This site on the DUF5666 domain-containing protein poses a mixed chemical problem. Its strands offer nonpolar patches interspersed with polar and charged side chains, and the adjoining loops put acids beside lysines. A binder has to cover the greasy parts while accommodating both kinds of charge.

Target sequence: MKRIAALAATATVLAIPAAAQANTIDQEGFIAGDKSATVRLRVKVTNGEAKKIGGFRVKNVEANCGKKVIRIQLTALVPVKVESDGGFKVRLPDGDGGVLRISGNVEDSGHSTVGSLKTNDFKAGDMTCMVSKQRFTTASN

Starting antibody Fv: VH: QVQLVQSGAEVKKPGSSVKVSCKASGYTFNAYSIHWVRQAPGQGLEWMGWIFIFDGYTQYNEKFKGRVTITADKSTSTAYMELSSLRSEDTAVYYCAREGFYRNYWGQGTTVTVSS VL: DIQMTQSPSSLSASVGDRVTITCKASQNINKWLAWYQQKPGKAPKSLISSANKLQSGVPSRFSGSGSGTDFTLTISSLQPEDFATYFCQQDLPPPWTFGQGTKVEIK

Predicted complex (target, then binder):
């Protein structure tokens, strides 16, 4: 009987030039103490460092309109810089005197975020409303 | 894994104070709130208050009328609940809980007995 | 405050029985209700969140239903390890409020 020759194959790994590892991390979470109000956002990460945060979508958050309370959606989609300590600030005017402010810290190399959001007075039809300071937590899944 | 490990059982006299600790691990402590809930013997659960760790914001159940103080130490990942002017009806198991989007996570409980 | 009313306060059932526990909220809480199991000397264990979302590691014989003000926990075939007290919780803005509990005893 002839033996079948075993060919030893050496795996050749193609050398791929090292490039900066960049990715986008989606996070979701909630207004602290009110899980019915949800927060979604995106963090852009390069080599494990959070660089930008944006794509904020806040649903079902309370707004106070005098004696009436309503539930609204807030968005802040344009990314802002994340500082080296993880801090960020968003300021988004509505063009009619209202301003949305979001601030906080990106944590865990872009895998969680903690912060707060608020508005000054803004117009909602015939009402003048505001969102008092709301605290939020988000994380990747 | 998310873990909340609480301090040991306490026996206290009426009029004194108790401070219960809750050490967190397995998640970013700074990013979540901690709630405190108690359960008297044979009774249901009663919410005492919460702290948002990031900025230290607290809110308390009015029933306690300023007898409860909730604090946190970020450097040790530990939350604290202090209940002052203890009464016999404060005898209970005290729980810390981390609020999560999909579920809450509970500590093992700390038995506080108030007796003369 | 949102008050949570459970019924019954206790029940006795045999292994294999279908058990139903109800929870009623004093106002609309949408789906923001959790169910817990608690055995003597232990912390509450999460069973169900958001009215009907079964938690990881919880047997499929447990199910939750309802929205708005009326909620139900069902154990489709009671097992000996299901002897415990069951609580509902509204999981909306503080104060958190809990049902008074339902003690399930095995005949």
């Amino acid at each position: 009987m002839k033996r079948i020759a075993a060919l030893a194959a050496t795996a050749t790994v193609l050398a791929i030039p090292a490039a900066a590892q960049a990715n986008t991390i989606d996070q979701e979470g909630f207004i602290a103490g009110d899980k019915s109000a949800t927060v979604r956002l995106r963090v852009k990460v390069t080599n494990g460092e959070a660089k930008k945060i944006g794509g904020f979508r806040v649903k079902n958050v309370e707004a106070n309109c005098g004696k009436k309370v309503i539930r609204i959606q807030l968005t802040a989609l344009v990314p802002v810089k994340v500082e080296s300590d993880g801090g960020f600030k968003v300021r988004l005017p509505d063009g009619d005197g209202g301003v949305l402010r979001i601030s906080g810290n990106v944590e865990d190399s872009g895998h969680s975020t903690v912060g707060s959001l608020k508005t000054n007075d803004f117009k909602a039809g015939d009402m003048t409303c505001m969102v008092s300071k709301q605290r939020f937590t988000t994380a990747s899944n | 894994q998310v873990q909340l490990v609480q301090s040991g059982a306490e026996v206290k006299k009426p009029g004194s104070s108790v401070k219960v600790s809750c050490k967190a691990s397995g998640y970013t402590f700074n990013a979540y709130s901690i709630h405190w809930v108690r359960q008297a013997p044979g009774q249901g659960l009663e919410w005492m208050g919460w702290i948002f760790i990031f900025d230290g914001y607290t809110q308390y159940n009015e029933k306690f009328k300023g007898r409860v103080t909730i604090t946190a130490d970020k450097s040790t990942s530990t939350a604290y609940m202090e209940l002052s002017s203890l009464r016999s009806e404060d005898t209970a198991v005290y729980y810390c809980a981390r609020e999560g989007f999909y579920r809450n996570y509970w500590g093992q409980g700390t038995t506080v007995t108030v007796s003369s | 405050d949102i008050q949570m009313t459970q019924s019954p306060s206790s029940l006795s059932a045999s292994v294999g029985d279908r058990v139903t526990i109800t929870c009623k909220a004093s106002q609309n809480i949408n789906k923001w209700l959790a169910w817990y199991q608690q055995k003597p000397g232990k912390a509450p264990k999460s069973l169900i969140s958001s009215a009907n979302k079964l938690q990881s590691g919880v047997p499929s014989r447990f199910s939750g239903s309802g929205s708005g003000t009326d909620f139900t926990l069902t154990i489709s075939s009671l097992q000996p390890e299901d002897f415990a007290t069951y609580f509902c919780q509204q999981d909306l803005p503080p104060p958190w409020t809990f049902g008074q509990g339902t003690k399930v005893e095995i005949k």

All structures and binding outcomes here come from computation, not experiment. Numbering is sequential along each chain. Antibody residues are always labeled heavy or light, and unlabeled residues are the target's. The baseline is the best design so far.

## Design 1: heavy Phe52Gln and Gly100Leu

Heavy Phe52, in CDR-H2, rests against Ala32, Val114, Arg135 and Phe136, while heavy Gly100, in CDR-H3, hydrogen-bonds to Lys35 through its backbone. Changing them to glutamine and leucine is predicted to be very damaging, and the baseline stays. No reliable binding pose emerges. Lost nonpolar contact or crowding at the former glycine could be responsible.

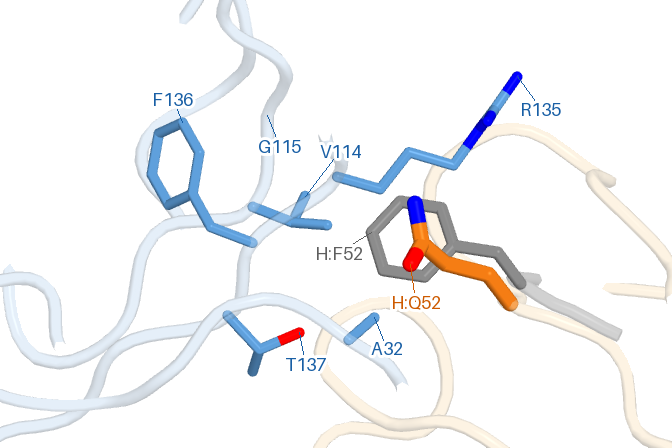
Heavy Phe52Gln overlaid on the earlier pose near Ala32, Val114, Arg135 and Phe136, with the old side chain gray, the new one orange and target residues blue. Throughout, dashed lines are the polar contacts of just the one model drawn; some don't hold up in repeat predictions, and the text doesn't count them.

## Design 2: heavy Phe101His and light Pro93Glu

Heavy Phe101 contacts Glu28, Gly29, Phe30 and Thr138, and light Pro93, in CDR-L3, touches Asp34. With histidine and glutamate in their places, the design ranks far higher and becomes the baseline.

Heavy His101 lies against Phe30, Thr137, Thr138 and Ala139 and hydrogen-bonds to the Thr137 backbone. Nearby, heavy Glu99 gains a salt bridge to Lys35, and light Leu92 a backbone bond to it. Light Glu93 sits close to the like-charged Asp34, so the histidine seems the likelier contributor, though neither change is tested alone.

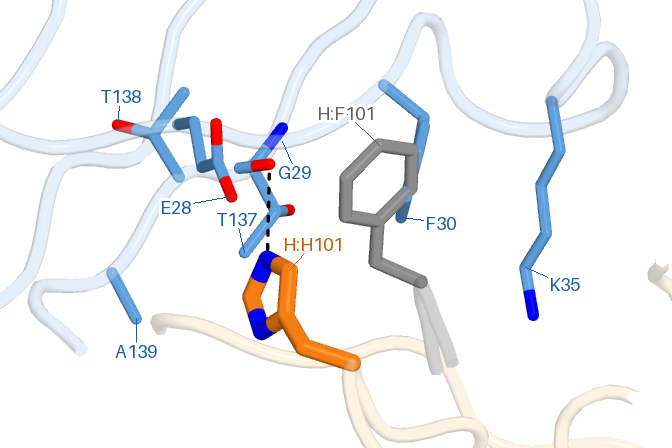
Heavy Phe101His with Glu28, Phe30, Thr137, Thr138 and Ala139.

## Design 3: heavy Phe52Met and His101Leu

Aliphatic side chains replace heavy Phe52, on the Val114 patch, and heavy His101, bonded to Thr137. The result is predicted to bind much more weakly and is dropped. Heavy Met52 touches only Arg135, while heavy Leu101 keeps Phe30 and Ala139 but cannot make the hydrogen bond. Either loss may matter.

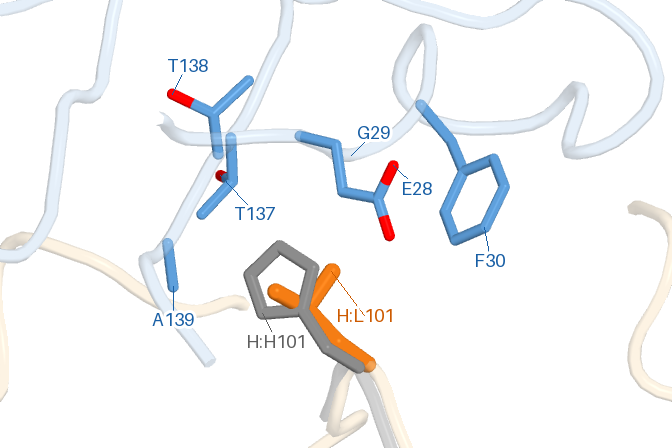
Heavy His101Leu with Phe30, Thr137, Thr138 and Ala139.

## Design 4: heavy Phe54Leu and Tyr57Asn

Heavy Phe54 covers Gly104, Asn105, Val114 and Gly115, and heavy Tyr57 leans on Arg135. Swapping in leucine and asparagine is computed to be strongly unfavorable, so neither is kept. Heavy Asn57 still reaches Arg135, but heavy Leu54 retains only Val114. Glycines leave the strand backbone exposed, and a flat ring probably covers it better than a branched chain.

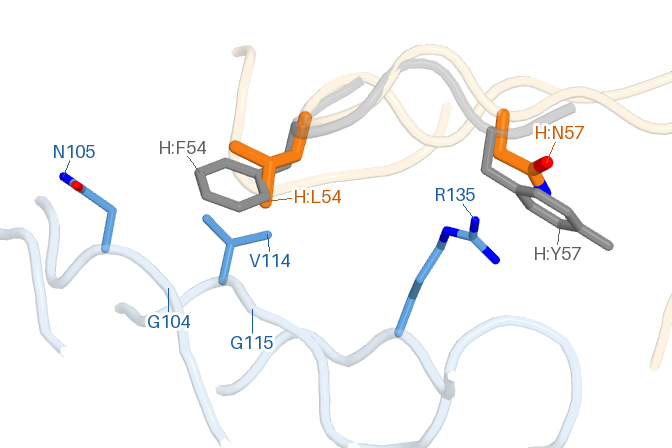
Heavy Phe54Leu and Tyr57Asn with Gly104, Asn105, Val114, Gly115 and Arg135.

## Design 5: heavy Glu99Arg

This change reverses the charge of heavy Glu99, which forms a salt bridge with Lys35. It is predicted to destabilize the complex, and the baseline holds. Heavy Arg99 finds no lasting partner on the target. The likely cost is exchanging an ion pair for a positive charge near the lysine.

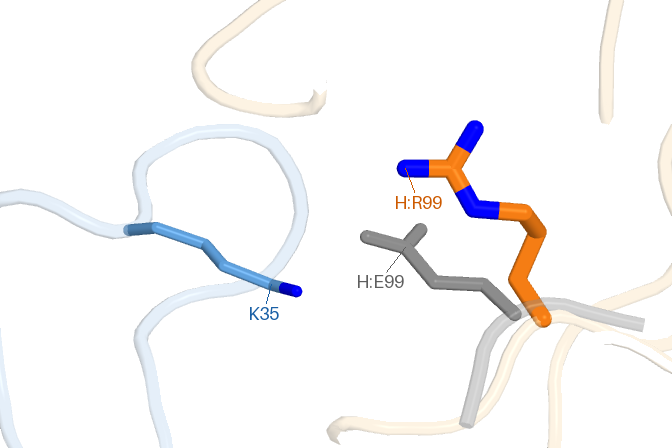
Heavy Glu99Arg with Lys35.

## Design 6: light Asp91Thr

Light Asp91 also pairs with Lys35. A neutral threonine here is predicted to be tolerated, ranking about level with the baseline, and is not adopted. It only grazes Lys35, while heavy Tyr102 gains a hydrogen bond to Glu28. That bond may compensate, or heavy Glu99 may be enough of a partner for the lysine.

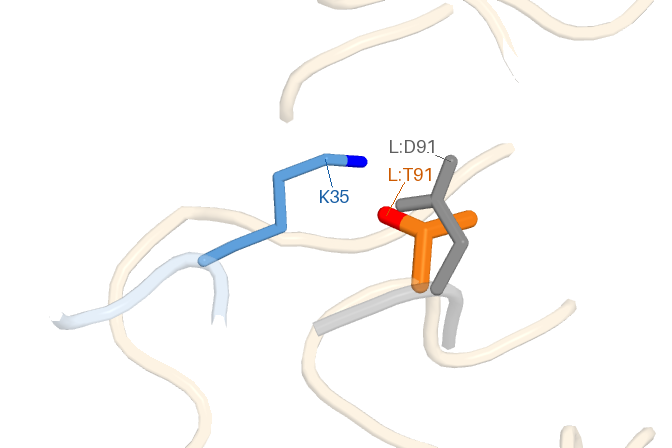
Light Asp91Thr with Lys35.

## Design 7: heavy Phe52Trp and Asp55Asn

Tryptophan enlarges the heavy Phe52 ring beside Val114 and Phe136, and asparagine neutralizes heavy Asp55, which forms salt bridges with Lys133 and Arg135. The pair ranks far lower and is discarded. The complex has no trustworthy pose, so excess bulk and lost charge are both only plausible explanations.

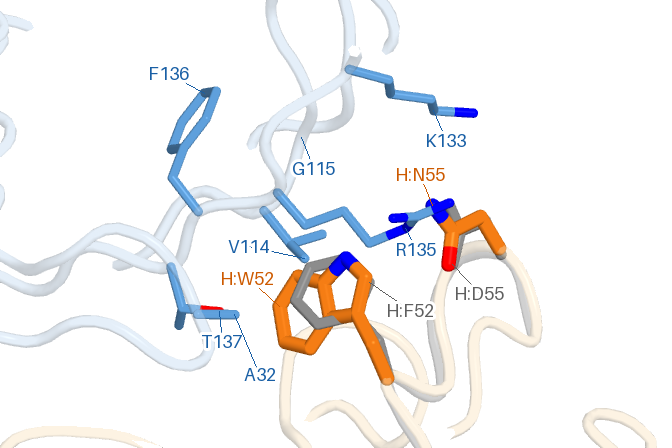
Heavy Phe52Trp and Asp55Asn overlaid on the earlier pose near Val114, Lys133, Arg135 and Phe136.

## Design 8: light Leu92Glu

Light Leu92 nestles against Lys35 and Ser36 and shares a backbone hydrogen bond with Lys35. Glutamate here is predicted to destabilize the complex greatly, leaving the baseline in place. The backbone bond survives, but the packing goes and the new carboxylate lies near Asp34. Repulsion probably adds to the loss of leucine's fit.

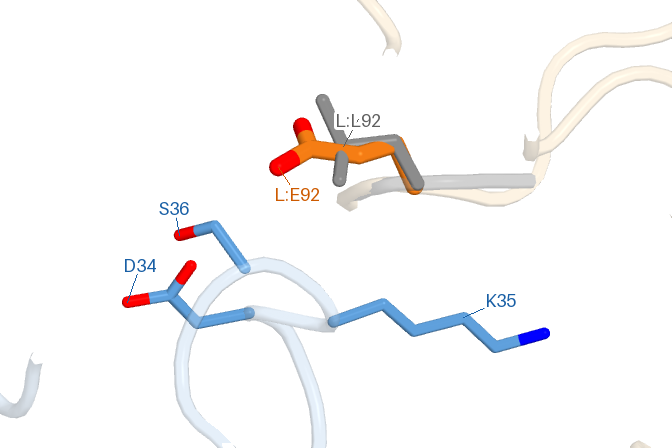
Light Leu92Glu with Asp34, Lys35 and Ser36.

## Design 9: heavy Phe54Met and light Leu92Ser

Methionine replaces heavy Phe54 over the glycine-rich patch, and serine replaces light Leu92 against Lys35 and Ser36. Binding is predicted to be weaker, and both are set aside. Heavy Met54 keeps Val114 and Gly115 but misses Gly104 and Asn105, and light Ser92 keeps only the backbone bond. Reduced coverage at either spot could explain it.

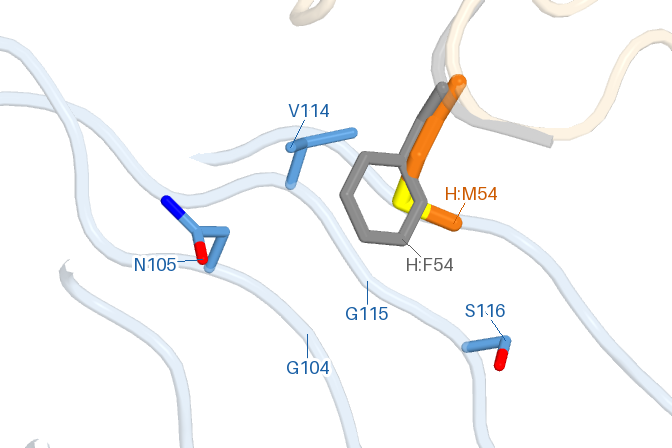
Heavy Phe54Met with Gly104, Asn105, Val114 and Gly115.

## Design 10: heavy Asp55Glu

Heavy Asp55, the partner of Lys133 and Arg135, grows by one methylene. The change is computed to be highly unfavorable and is not kept. Heavy Glu55 preserves the salt bridges and adds a hydrogen bond to Ser116, although heavy Phe54 loses Gly115. These contacts hardly explain so large a drop; perhaps the longer acid displaces the loop.

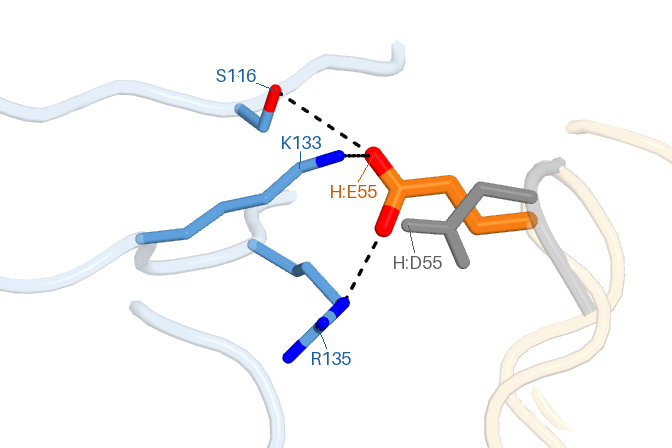
Heavy Asp55Glu with Ser116, Lys133 and Arg135.

## Design 11: light Leu92Val and Pro94Ala

Light Leu92, against Lys35 and Ser36, shrinks to valine, and light Pro94, against Gly33, becomes alanine. This design ranks far below the baseline, which stays. Light Val92 keeps its backbone bond and light Ala94 makes one to Gly33, but both lose their packing, and heavy Glu99 loses its salt bridge. Backbone bonds apparently cannot substitute for a close fit along this loop.

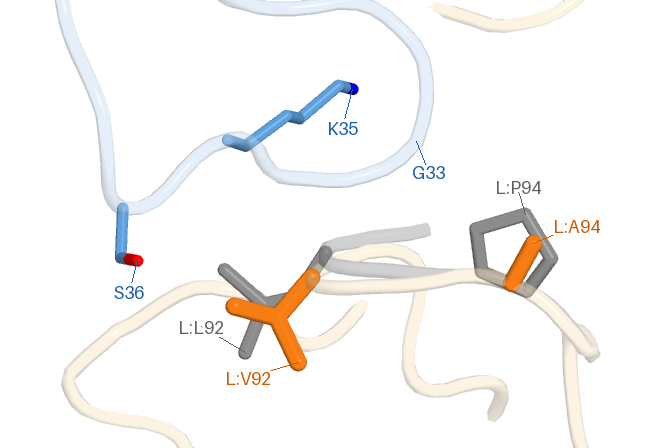
Light Leu92Val and Pro94Ala with Gly33, Lys35 and Ser36.

## Design 12: heavy Thr28Ser and light Glu93Lys

Heavy Thr28, in CDR-H1, touches Glu107 and hydrogen-bonds to Asp108, while light Glu93 sits near Asp34. Serine and lysine together are predicted to be advantageous, and this becomes the baseline. Heavy Ser28 hydrogen-bonds to Glu107, and light Lys93 just brushes Gly33, with no salt bridge. Relief of repulsion from Asp34 is a reasonable guess, but the serine may contribute too.

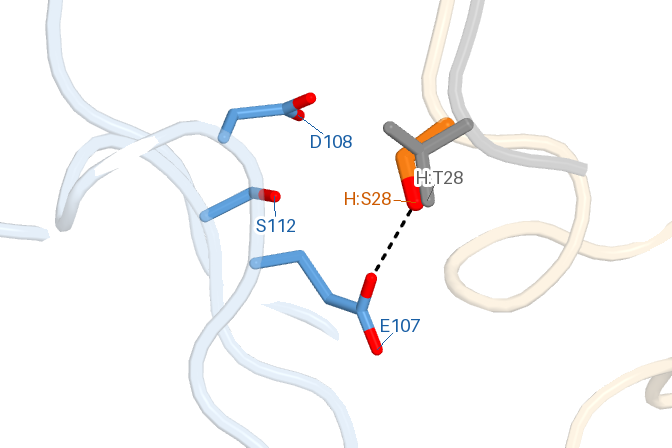
Heavy Thr28Ser with Glu107, Asp108 and Ser112.

## Design 13: heavy Ala31Val

Heavy Ala31 touches Val114 and bonds to Thr137 through its backbone. With valine, the antibody is predicted to bind more tightly, and the change is carried forward. Heavy Val31 keeps the backbone bond and now meets Glu107 and Ser112 instead of Val114, while heavy Ser28 switches its hydrogen bond to Asp108. The extra methyl groups probably fill space that alanine leaves open.

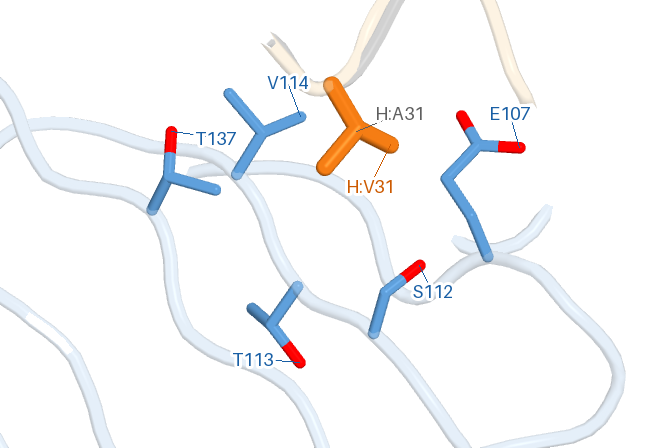
Heavy Ala31Val with Glu107, Ser112, Val114 and Thr137.

## Design 14: heavy Phe54Tyr and Tyr57Ala

Heavy Phe54, spanning Gly104, Asn105, Val114 and Gly115, gains a hydroxyl, and heavy Tyr57, against Arg135, is cut back to alanine. Predicted binding is essentially unchanged, so the baseline remains. Heavy Tyr54 covers the same residues, and heavy Ala57 still touches Arg135. Unless the effects cancel, the ring seems important at heavy 54 and dispensable at heavy 57.

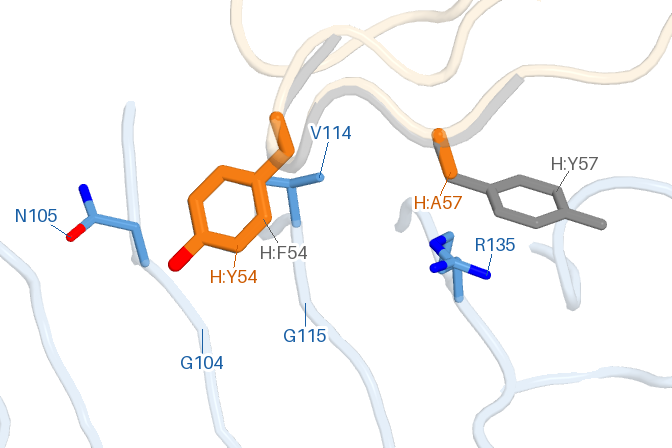
Heavy Phe54Tyr and Tyr57Ala with Gly104, Asn105, Val114, Gly115 and Arg135.

## Design 15: heavy Phe52Tyr and Tyr57Asp

Heavy Phe52, among Ala32, Val114, Arg135 and Phe136, gains a hydroxyl, and heavy Tyr57, against Arg135, becomes an acid. The combination is predicted to be severely damaging and is dropped. Heavy Tyr52 hydrogen-bonds to the Gly115 and Phe136 backbones, and heavy Asp57 forms a salt bridge with Arg135. However, packing is lost between heavy 52 and Phe136 and between heavy Phe54 and Gly115. The new polar contacts may not repay the cost of shedding water and disturbing the fit.

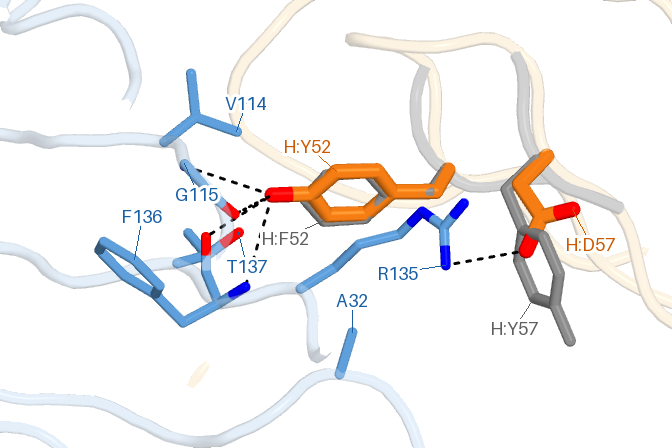
Heavy Phe52Tyr and Tyr57Asp with Val114, Gly115, Arg135 and Phe136.

## What this target wants

The best overall is design 13, carrying heavy Thr28Ser, Ala31Val and Phe101His plus light Pro93Lys. It ranks far above the start, with a confidently modeled interface.

Final sequence: VH: QVQLVQSGAEVKKPGSSVKVSCKASGYSFNVYSIHWVRQAPGQGLEWMGWIFIFDGYTQYNEKFKGRVTITADKSTSTAYMELSSLRSEDTAVYYCAREGHYRNYWGQGTTVTVSS VL: DIQMTQSPSSLSASVGDRVTITCKASQNINKWLAWYQQKPGKAPKSLISSANKLQSGVPSRFSGSGSGTDFTLTISSLQPEDFATYFCQQDLKPPWTFGQGTKVEIK

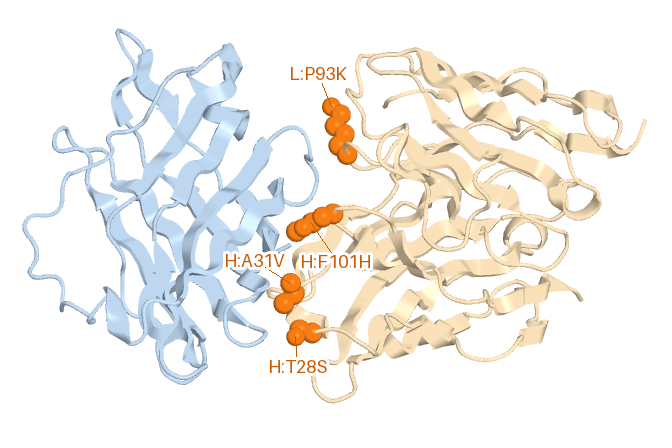
The final complex, with the target pale blue, the binder pale orange and side chains that differ from the start as orange spheres.

On the strands, the predictions favor phenylalanine at heavy 52, a flat aromatic ring at heavy 54 and the short acid heavy Asp55 facing Lys133 and Arg135. They also favor valine at heavy 31 and histidine at heavy 101, where the ring can both touch Phe30 and bond to the Thr137 backbone. The evidence for heavy 52, 54 and 101 comes entirely from paired changes.

Along the loop from Gly33 to Ser36, they favor keeping light Leu92, light Pro94 and heavy Gly100, with an acid near Lys35. Light 91 and heavy 57 look more forgiving. Lysine at light 93, together with serine at heavy 28, is preferred to glutamate with threonine.

The predictions argue against acids near Asp34, arginine at heavy 99, a longer acid at heavy 55, and giving up close packing for extra hydrogen bonds or salt bridges.